# Nanobody design against a DUF3253 domain-containing protein

The target is a bacterial DUF3253 domain-containing protein.

Target sequence: MSDADDRIEIESITSPHHRQRVDRAKYMAMRDALLPVLPEAPPGITVAEAKAALLDHLSQDLFPGGEKAGWWLKAVQLDLEAKGIIARGNARPVRLYRCL

Starting nanobody (both chains are numbered sequentially): QVQLVESGGGLVQPGGSLRLSCAASGFTDDPFESYPLGWFRQAPGQGLEAVAAISGYGDTTYYADSVKGRFTISRDNSKNTLYLQMNSLRAEDTAVYYCAAADLFPSLNPRYYQYWGQGTLVTVSS

The two are predicted to dock like this:
Amino acid sequence: MSDADDRIEIESITSPHHRQRVDRAKYMAMRDALLPVLPEAPPGITVAEAKAALLDHLSQDLFPGGEKAGWWLKAVQLDLEAKGIIARGNARPVRLYRCL
Amino acid sequence: QVQLVESGGGLVQPGGSLRLSCAASGFTDDPFESYPLGWFRQAPGQGLEAVAAISGYGDTTYYADSVKGRFTISRDNSKNTLYLQMNSLRAEDTAVYYCAAADLFPSLNPRYYQYWGQGTLVTVSS
């Protein structure tokens, strides 16, 4: 089996020339947990609010006890922002929302 | 904004040991453990050289060939601190040592690091 099927290439809005391949199953599990908790319009919710809200949706098999969820949330967030699927406002702390 | 402050540098004899620390603060959006970290060094009159890198949760480490087996990178995410244990020190280890934080991936390439400390001087001399 090709490693390409188990991996997905991600981008980062903060490092646009730094592309890496990550575990597809963990990426998709985090993406599937994150997107439903985000508002569909500005101003959105903070990253901390999104993390708290997504934990109930996060696969315990892939993220036992929420282990490493902080890094995976950041990885998925920055990739989805780079692809224009979600966006941030100008406020601090950062607020996220879906673009559709 | 993320701030990094190195400490623990000083004068040490060849063959000696030294432990560097890097205290991190200023996390508003992303926690410390979401930042891969690295140690870099610059000797007088030389370019920047990678020393070691570590993933956010410490499960992946990289070392420059010149320090493998002598230096150990580690982190304590409960204390927001990065460490470099330096053993069997040599004169050529004399440099200013910098800690740095990357966006997502540990790397020995300094171009991927967004936040840098001020540096701490290590002098290895008899």

All structures and outcomes here are computed predictions, not measurements, and real binding may differ.

## CDR1 and CDR3 around target Trp71 and Lys74

Step 1 makes the change S34D in the binder's CDR1, where Ser34 rests against target Lys74 and hydrogen bonds to it through the backbone. Predicted affinity decreases relative to the starting design. The variant has no reliable placement on the target, so contacts cannot explain why an acid fares poorly beside this lysine.

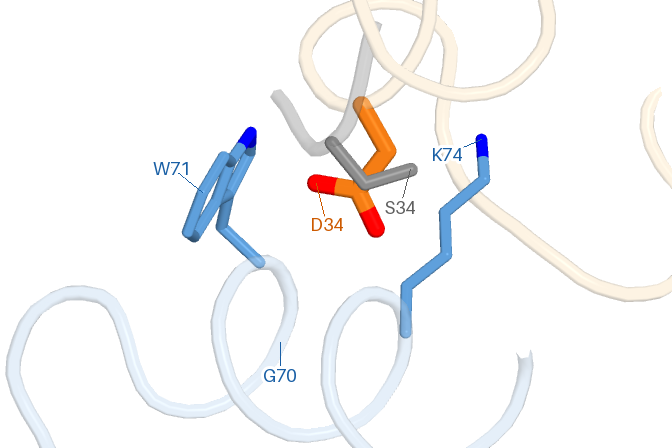
S34D with target Gly70, Trp71 and Lys74, showing the old side chain in gray, the new one in orange and target residues in blue. In every panel, a dashed line is a polar contact in that particular model; some don't hold up in repeat predictions, and the text doesn't count them.

Step 2 tries F105S in CDR3. The binder's Phe105 lies against target Ile10, His18, Gln20, Val22 and Trp71. The change is predicted to diminish binding, and no dependable pose emerges. A small, polar serine probably cannot cover this partly hydrophobic patch.

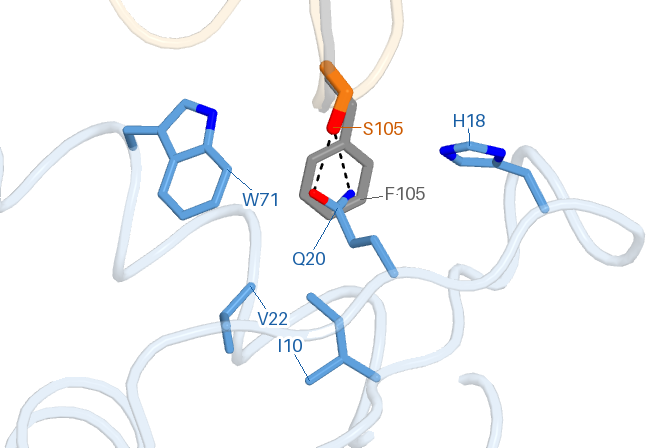
F105S among target Ile10, His18, Gln20, Val22 and Trp71.

In step 3, D103L replaces a CDR3 aspartate that hydrogen bonds to target Ser12 and Thr14 and holds target Lys74 by a salt bridge and a backbone hydrogen bond. Predicted affinity decreases sharply, and the binder's position becomes uncertain. Leucine has a similar branched shape but can supply neither charge nor side-chain hydrogen bonds, which likely accounts for the loss.

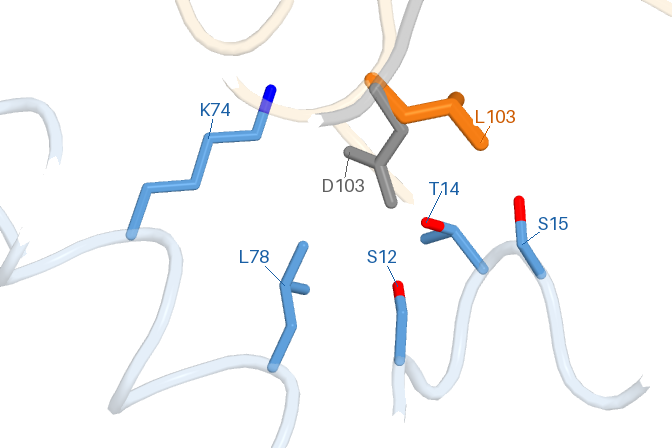
D103L with target Ser12, Thr14, Ser15, Lys74 and Leu78.

Step 4, S34R, returns to the binder serine beside target Lys74. This variant is predicted to bind far more weakly than the starting design. Its contacts cannot be assigned with confidence, but a long, positive arginine may crowd the site and repel the lysine.

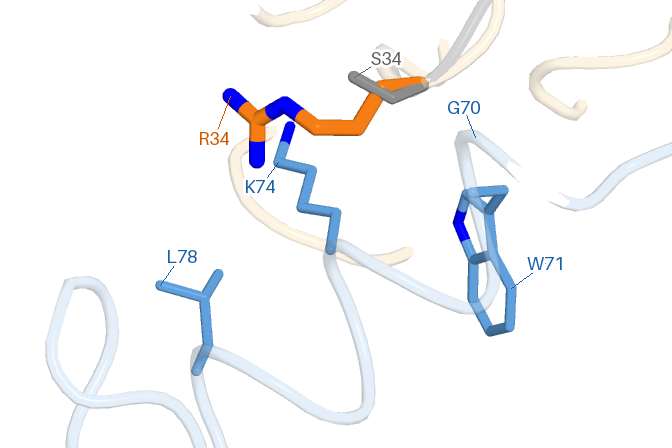
S34R laid onto the earlier design's pose, with target Gly70, Trp71, Lys74 and Leu78.

Step 5 introduces A102D at a CDR3 alanine that only grazes target Lys74. The change is predicted to diminish binding and leaves the complex poorly defined. One possibility is that a larger, charged side chain disturbs the loop that presents the binder's Asp103, Leu104 and Phe105.

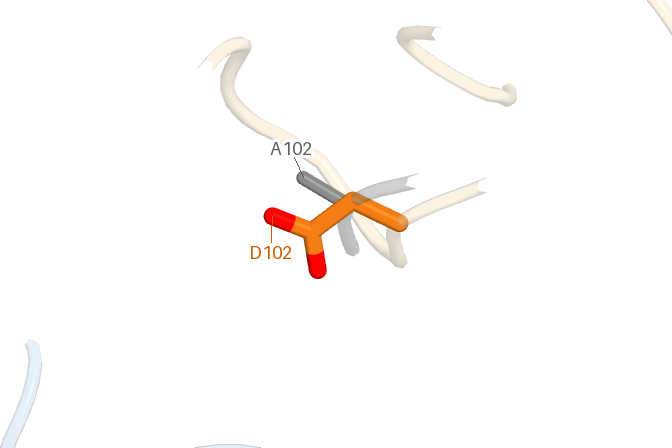
A102D, with no target residue close enough to be drawn.

With F105M, step 6 puts methionine in place of the ring that meets target Ile10, His18, Gln20, Val22 and Trp71. Predicted affinity decreases, with no trustworthy pose. Since methionine is also hydrophobic, the patch may need the breadth and rigidity of a ring as well as a nonpolar surface.

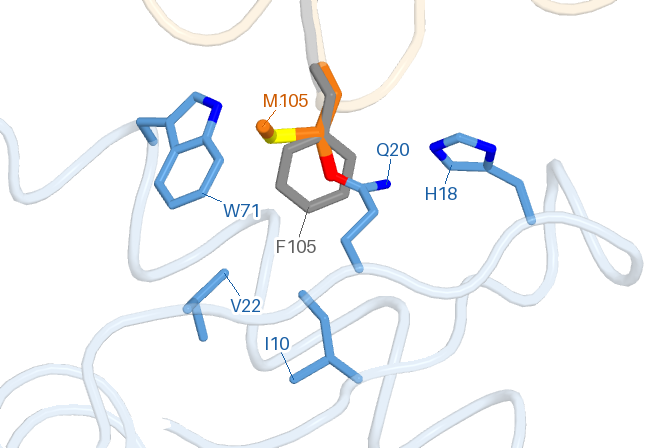
F105M beside target Ile10, His18, Gln20, Val22 and Trp71.

## The target's loops and strands

Step 7 is Y112S, at a CDR3 tyrosine that leans on target His18. Predicted affinity is essentially unchanged, and the change is not kept. Ser112 makes no lasting target contact, and the binder's Phe105 loses touch with target Ile10. Neither lost contact appears essential in this design.

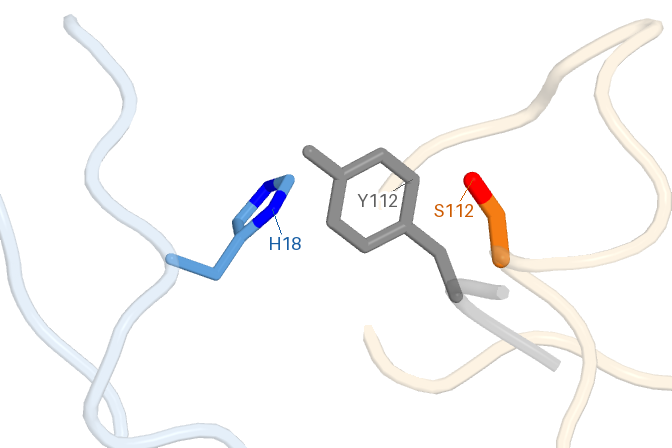
Y112S next to target His18.

Step 8 brings D29I to CDR1. The binder's Asp29 forms a salt bridge with target Arg92, and it both touches target Val94 and hydrogen bonds to its backbone. The variant is predicted to bind more weakly, and its placement is unreliable. Isoleucine could in principle lie against a valine, but it probably cannot make up for the carboxylate's polar interactions.

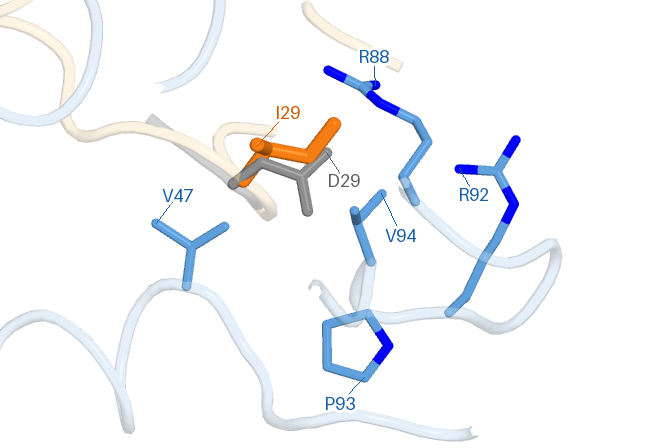
D29I with target Val47, Arg88, Arg92, Pro93 and Val94.

Step 9 combines F105L+Q114H in CDR3. Phe105 covers the target patch that includes Ile10, Val22 and Trp71, while the binder's Gln114 just brushes target Thr14 and Ser15. Predicted affinity decreases, so the starting nanobody remains the best design so far. No clear pose is available, and neither change is isolated, although the result fits the earlier losses on removing the Phe105 ring.

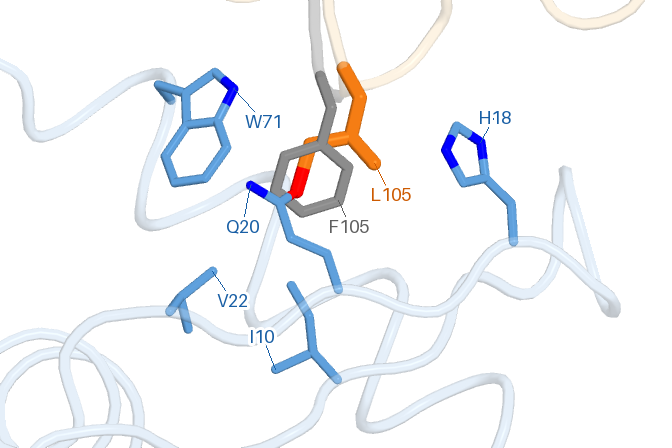
F105L among target Ile10, His18, Gln20, Val22 and Trp71.

## CDR1 and CDR2 along the target's helices

Step 10 makes D30Y in CDR1, where Asp30 lies against target Lys74 without forming a salt bridge. The change is predicted to boost binding, and this variant becomes the best design so far. Tyr30 keeps the Lys74 contact, reaches target Val47 and Gln77, and hydrogen bonds to Gln77. The gain probably comes from a ring that covers more of the helical surface while still offering a polar group.

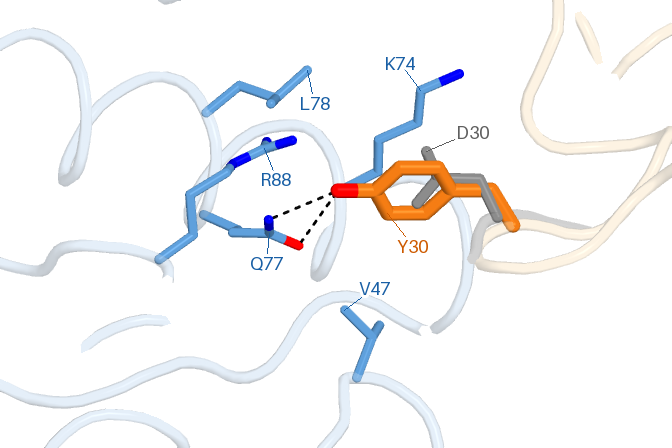
D30Y with target Val47, Lys74, Gln77, Leu78 and Arg88.

Step 11 adds S34D+Y57F to that design. Here the binder's Ser34 hydrogen bonds to target Lys74 through both backbone and side chain, and Tyr57 in CDR2 rests on target Lys68 and Trp71. The variant is predicted to bind more tightly, so both changes are carried forward with D30Y.

Asp34 sits against target Gly70, hydrogen bonds to the Trp71 backbone and keeps its own backbone bond to Lys74. Phe57 touches only Lys68. Elsewhere, the binder's Asp103 gains contact with target Leu78, and Tyr30 stops packing against Gln77 but retains the hydrogen bond. Aspartate often suits the exposed backbone amides at the start of a helix, which may apply here. Yet S34D alone lowers predicted affinity in step 1, so any benefit from it seems to depend on Tyr30, Phe57 or both. Neither new change can be credited separately.

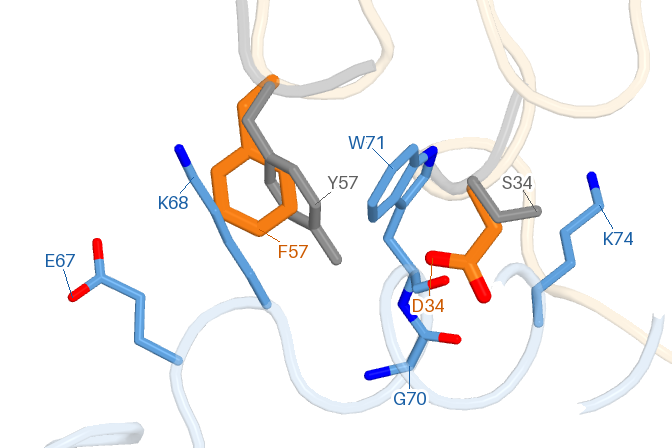
S34D+Y57F with target Glu67, Lys68, Gly70, Trp71 and Lys74.

## The loops bearing target His18, Lys68 and Arg92

Step 12 tests T28I+Y112D. Thr28 in CDR1 has no consistent target contact, and the binder's Tyr112 rests on target His18. Predicted affinity decreases greatly compared with the best design so far. Ile28 only skims target Pro93, and Asp112 finds no stable partner. The binder also shifts, so that Asp29 loses its hold on target Val94 and Asp34 leaves target Gly70. This loosening of CDR1 may explain the loss, though either change could cause it.

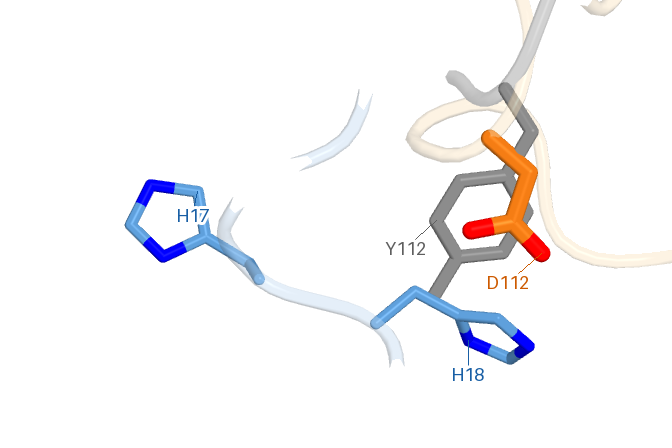
Y112D near target His17 and His18.

In step 13, T28R+D59G alters the same free threonine along with the CDR2 aspartate that forms a salt bridge to target Lys68. The pair is predicted to diminish binding severely. Arg28 lies against target Arg92, bringing like charges together, while Gly59 makes no lasting contact. The binder's Asp103 also loses a hydrogen bond to target Ser15. Repulsion and the missing salt bridge are both plausible causes, and their shares are unknown.

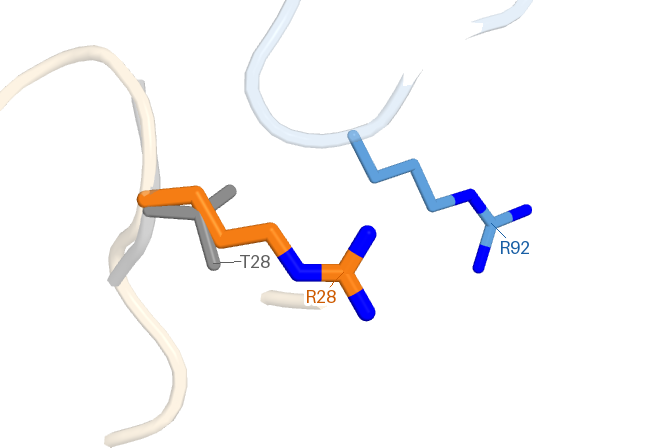
T28R beside target Arg92.

## CDR3 from target His18 to Leu78

Step 14 applies P106L+Y112D to CDR3. Pro106 has no persistent contact with the target, whereas Tyr112 touches target His18. The variant is predicted to bind much more weakly and cannot be placed reliably. Removing the proline might loosen the loop, but the aspartate shared with step 12 could also be responsible.

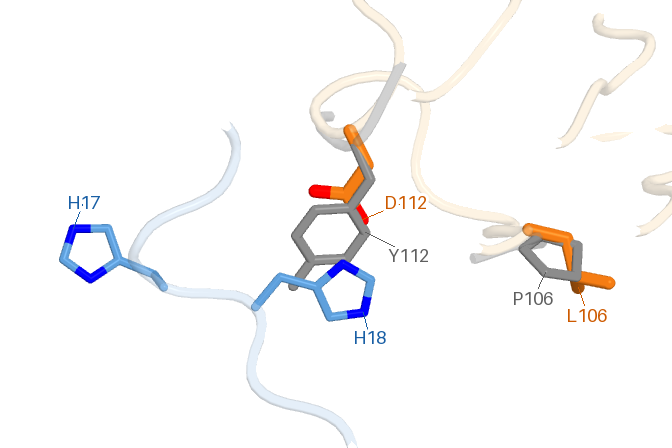
P106L+Y112D laid onto the earlier design's pose, with target His17 and His18.

Step 15 makes Y112D alone, again replacing the ring that meets target His18. Predicted affinity decreases steeply, and no convincing pose results. This change could therefore be enough to explain steps 12 and 14, leaving the effects of T28I and P106L unknown. Serine is tolerated here in step 7, albeit in the starting design, so the trouble is more likely the added negative charge than the missing ring. The contacts do not show why.

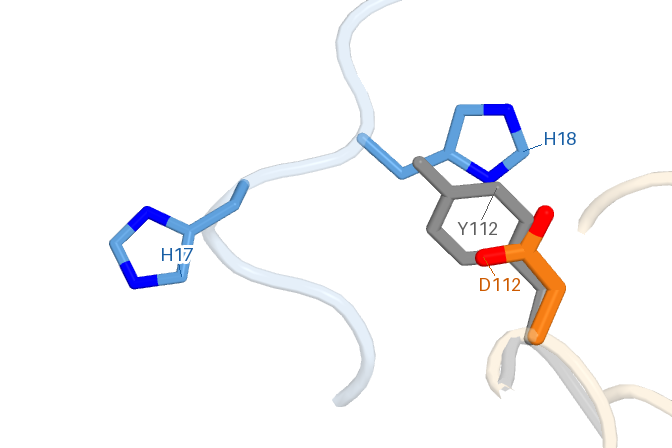
Y112D laid onto the earlier design's pose, near target His17 and His18.

Step 16 pairs A102H+L104F. The binder's Ala102 lightly touches target Lys74. Its Leu104 nestles against target Trp71, Lys74, Ala75 and Leu78, with a backbone hydrogen bond to Trp71. Together the changes are predicted to diminish binding greatly, and they are not kept. The new contacts are uncertain. Two larger rings may overfill the space between CDR3 and the helix, though neither is tested alone.

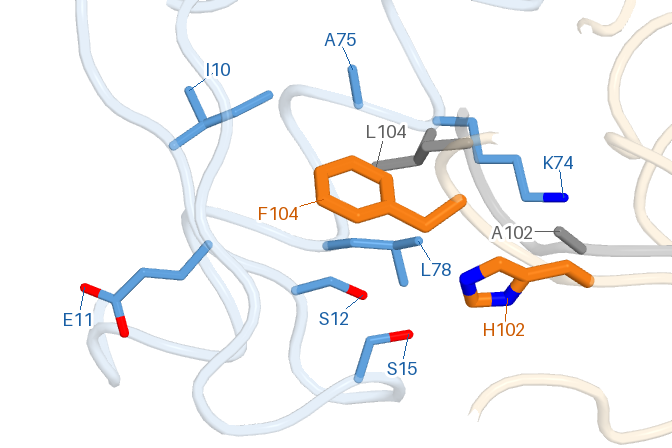
A102H+L104F with target Ile10, Glu11, Ser12, Ser15, Lys74, Ala75 and Leu78.

## The whole interface

The best design overall comes from step 11 and carries D30Y+S34D+Y57F. It is predicted to bind far more tightly than the starting nanobody, and its interface is modelled with moderate confidence.

Final sequence: QVQLVESGGGLVQPGGSLRLSCAASGFTDYPFEDYPLGWFRQAPGQGLEAVAAISGFGDTTYYADSVKGRFTISRDNSKNTLYLQMNSLRAEDTAVYYCAAADLFPSLNPRYYQYWGQGTLVTVSS

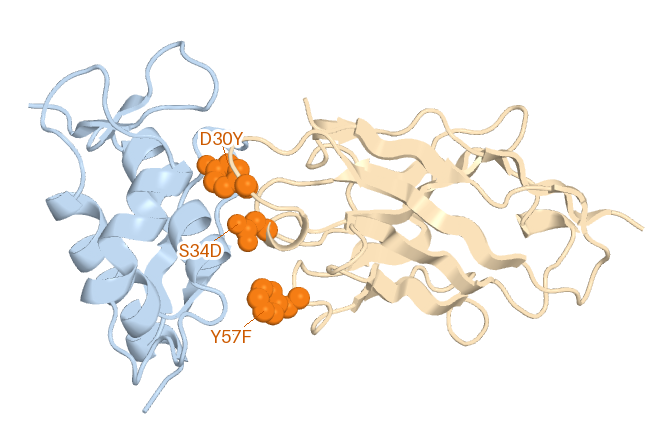
The whole final complex, with the target in pale blue, the binder in pale orange and the side chains that differ from the start as orange spheres.

The predictions favor a binder that surrounds the target helix bearing Trp71 and Lys74 with CDR3 and CDR1. In CDR3, they favor Asp103 for hydrogen bonds to target Ser12, Thr14 and Ser15, Leu104 for a nonpolar fit against the helix, and an aromatic Phe105 over target Ile10, Gln20, Val22 and Trp71. The binder's Gln114 adds hydrogen bonding to target Thr14 in the final model.

In CDR1, they favor Asp29 at the backbone of target Val94 and a ring with a polar tip at position 30, reaching target Val47, Lys74 and Gln77. Asp34 is favored only in the design that also has Tyr30 and Phe57. In CDR2, Phe57 offers target Lys68 a nonpolar surface and Asp59 an opposite charge, though neither position is tested alone.

The predictions disfavor leucine at binder position 103, serine or methionine at 105, isoleucine at 29, arginine at 34, and aspartate at 102 or 112. With less certainty, because the changes come in pairs, they also argue against placing a positive charge beside target Arg92, removing the salt bridge to target Lys68, and adding bulky rings at binder positions 102 and 104.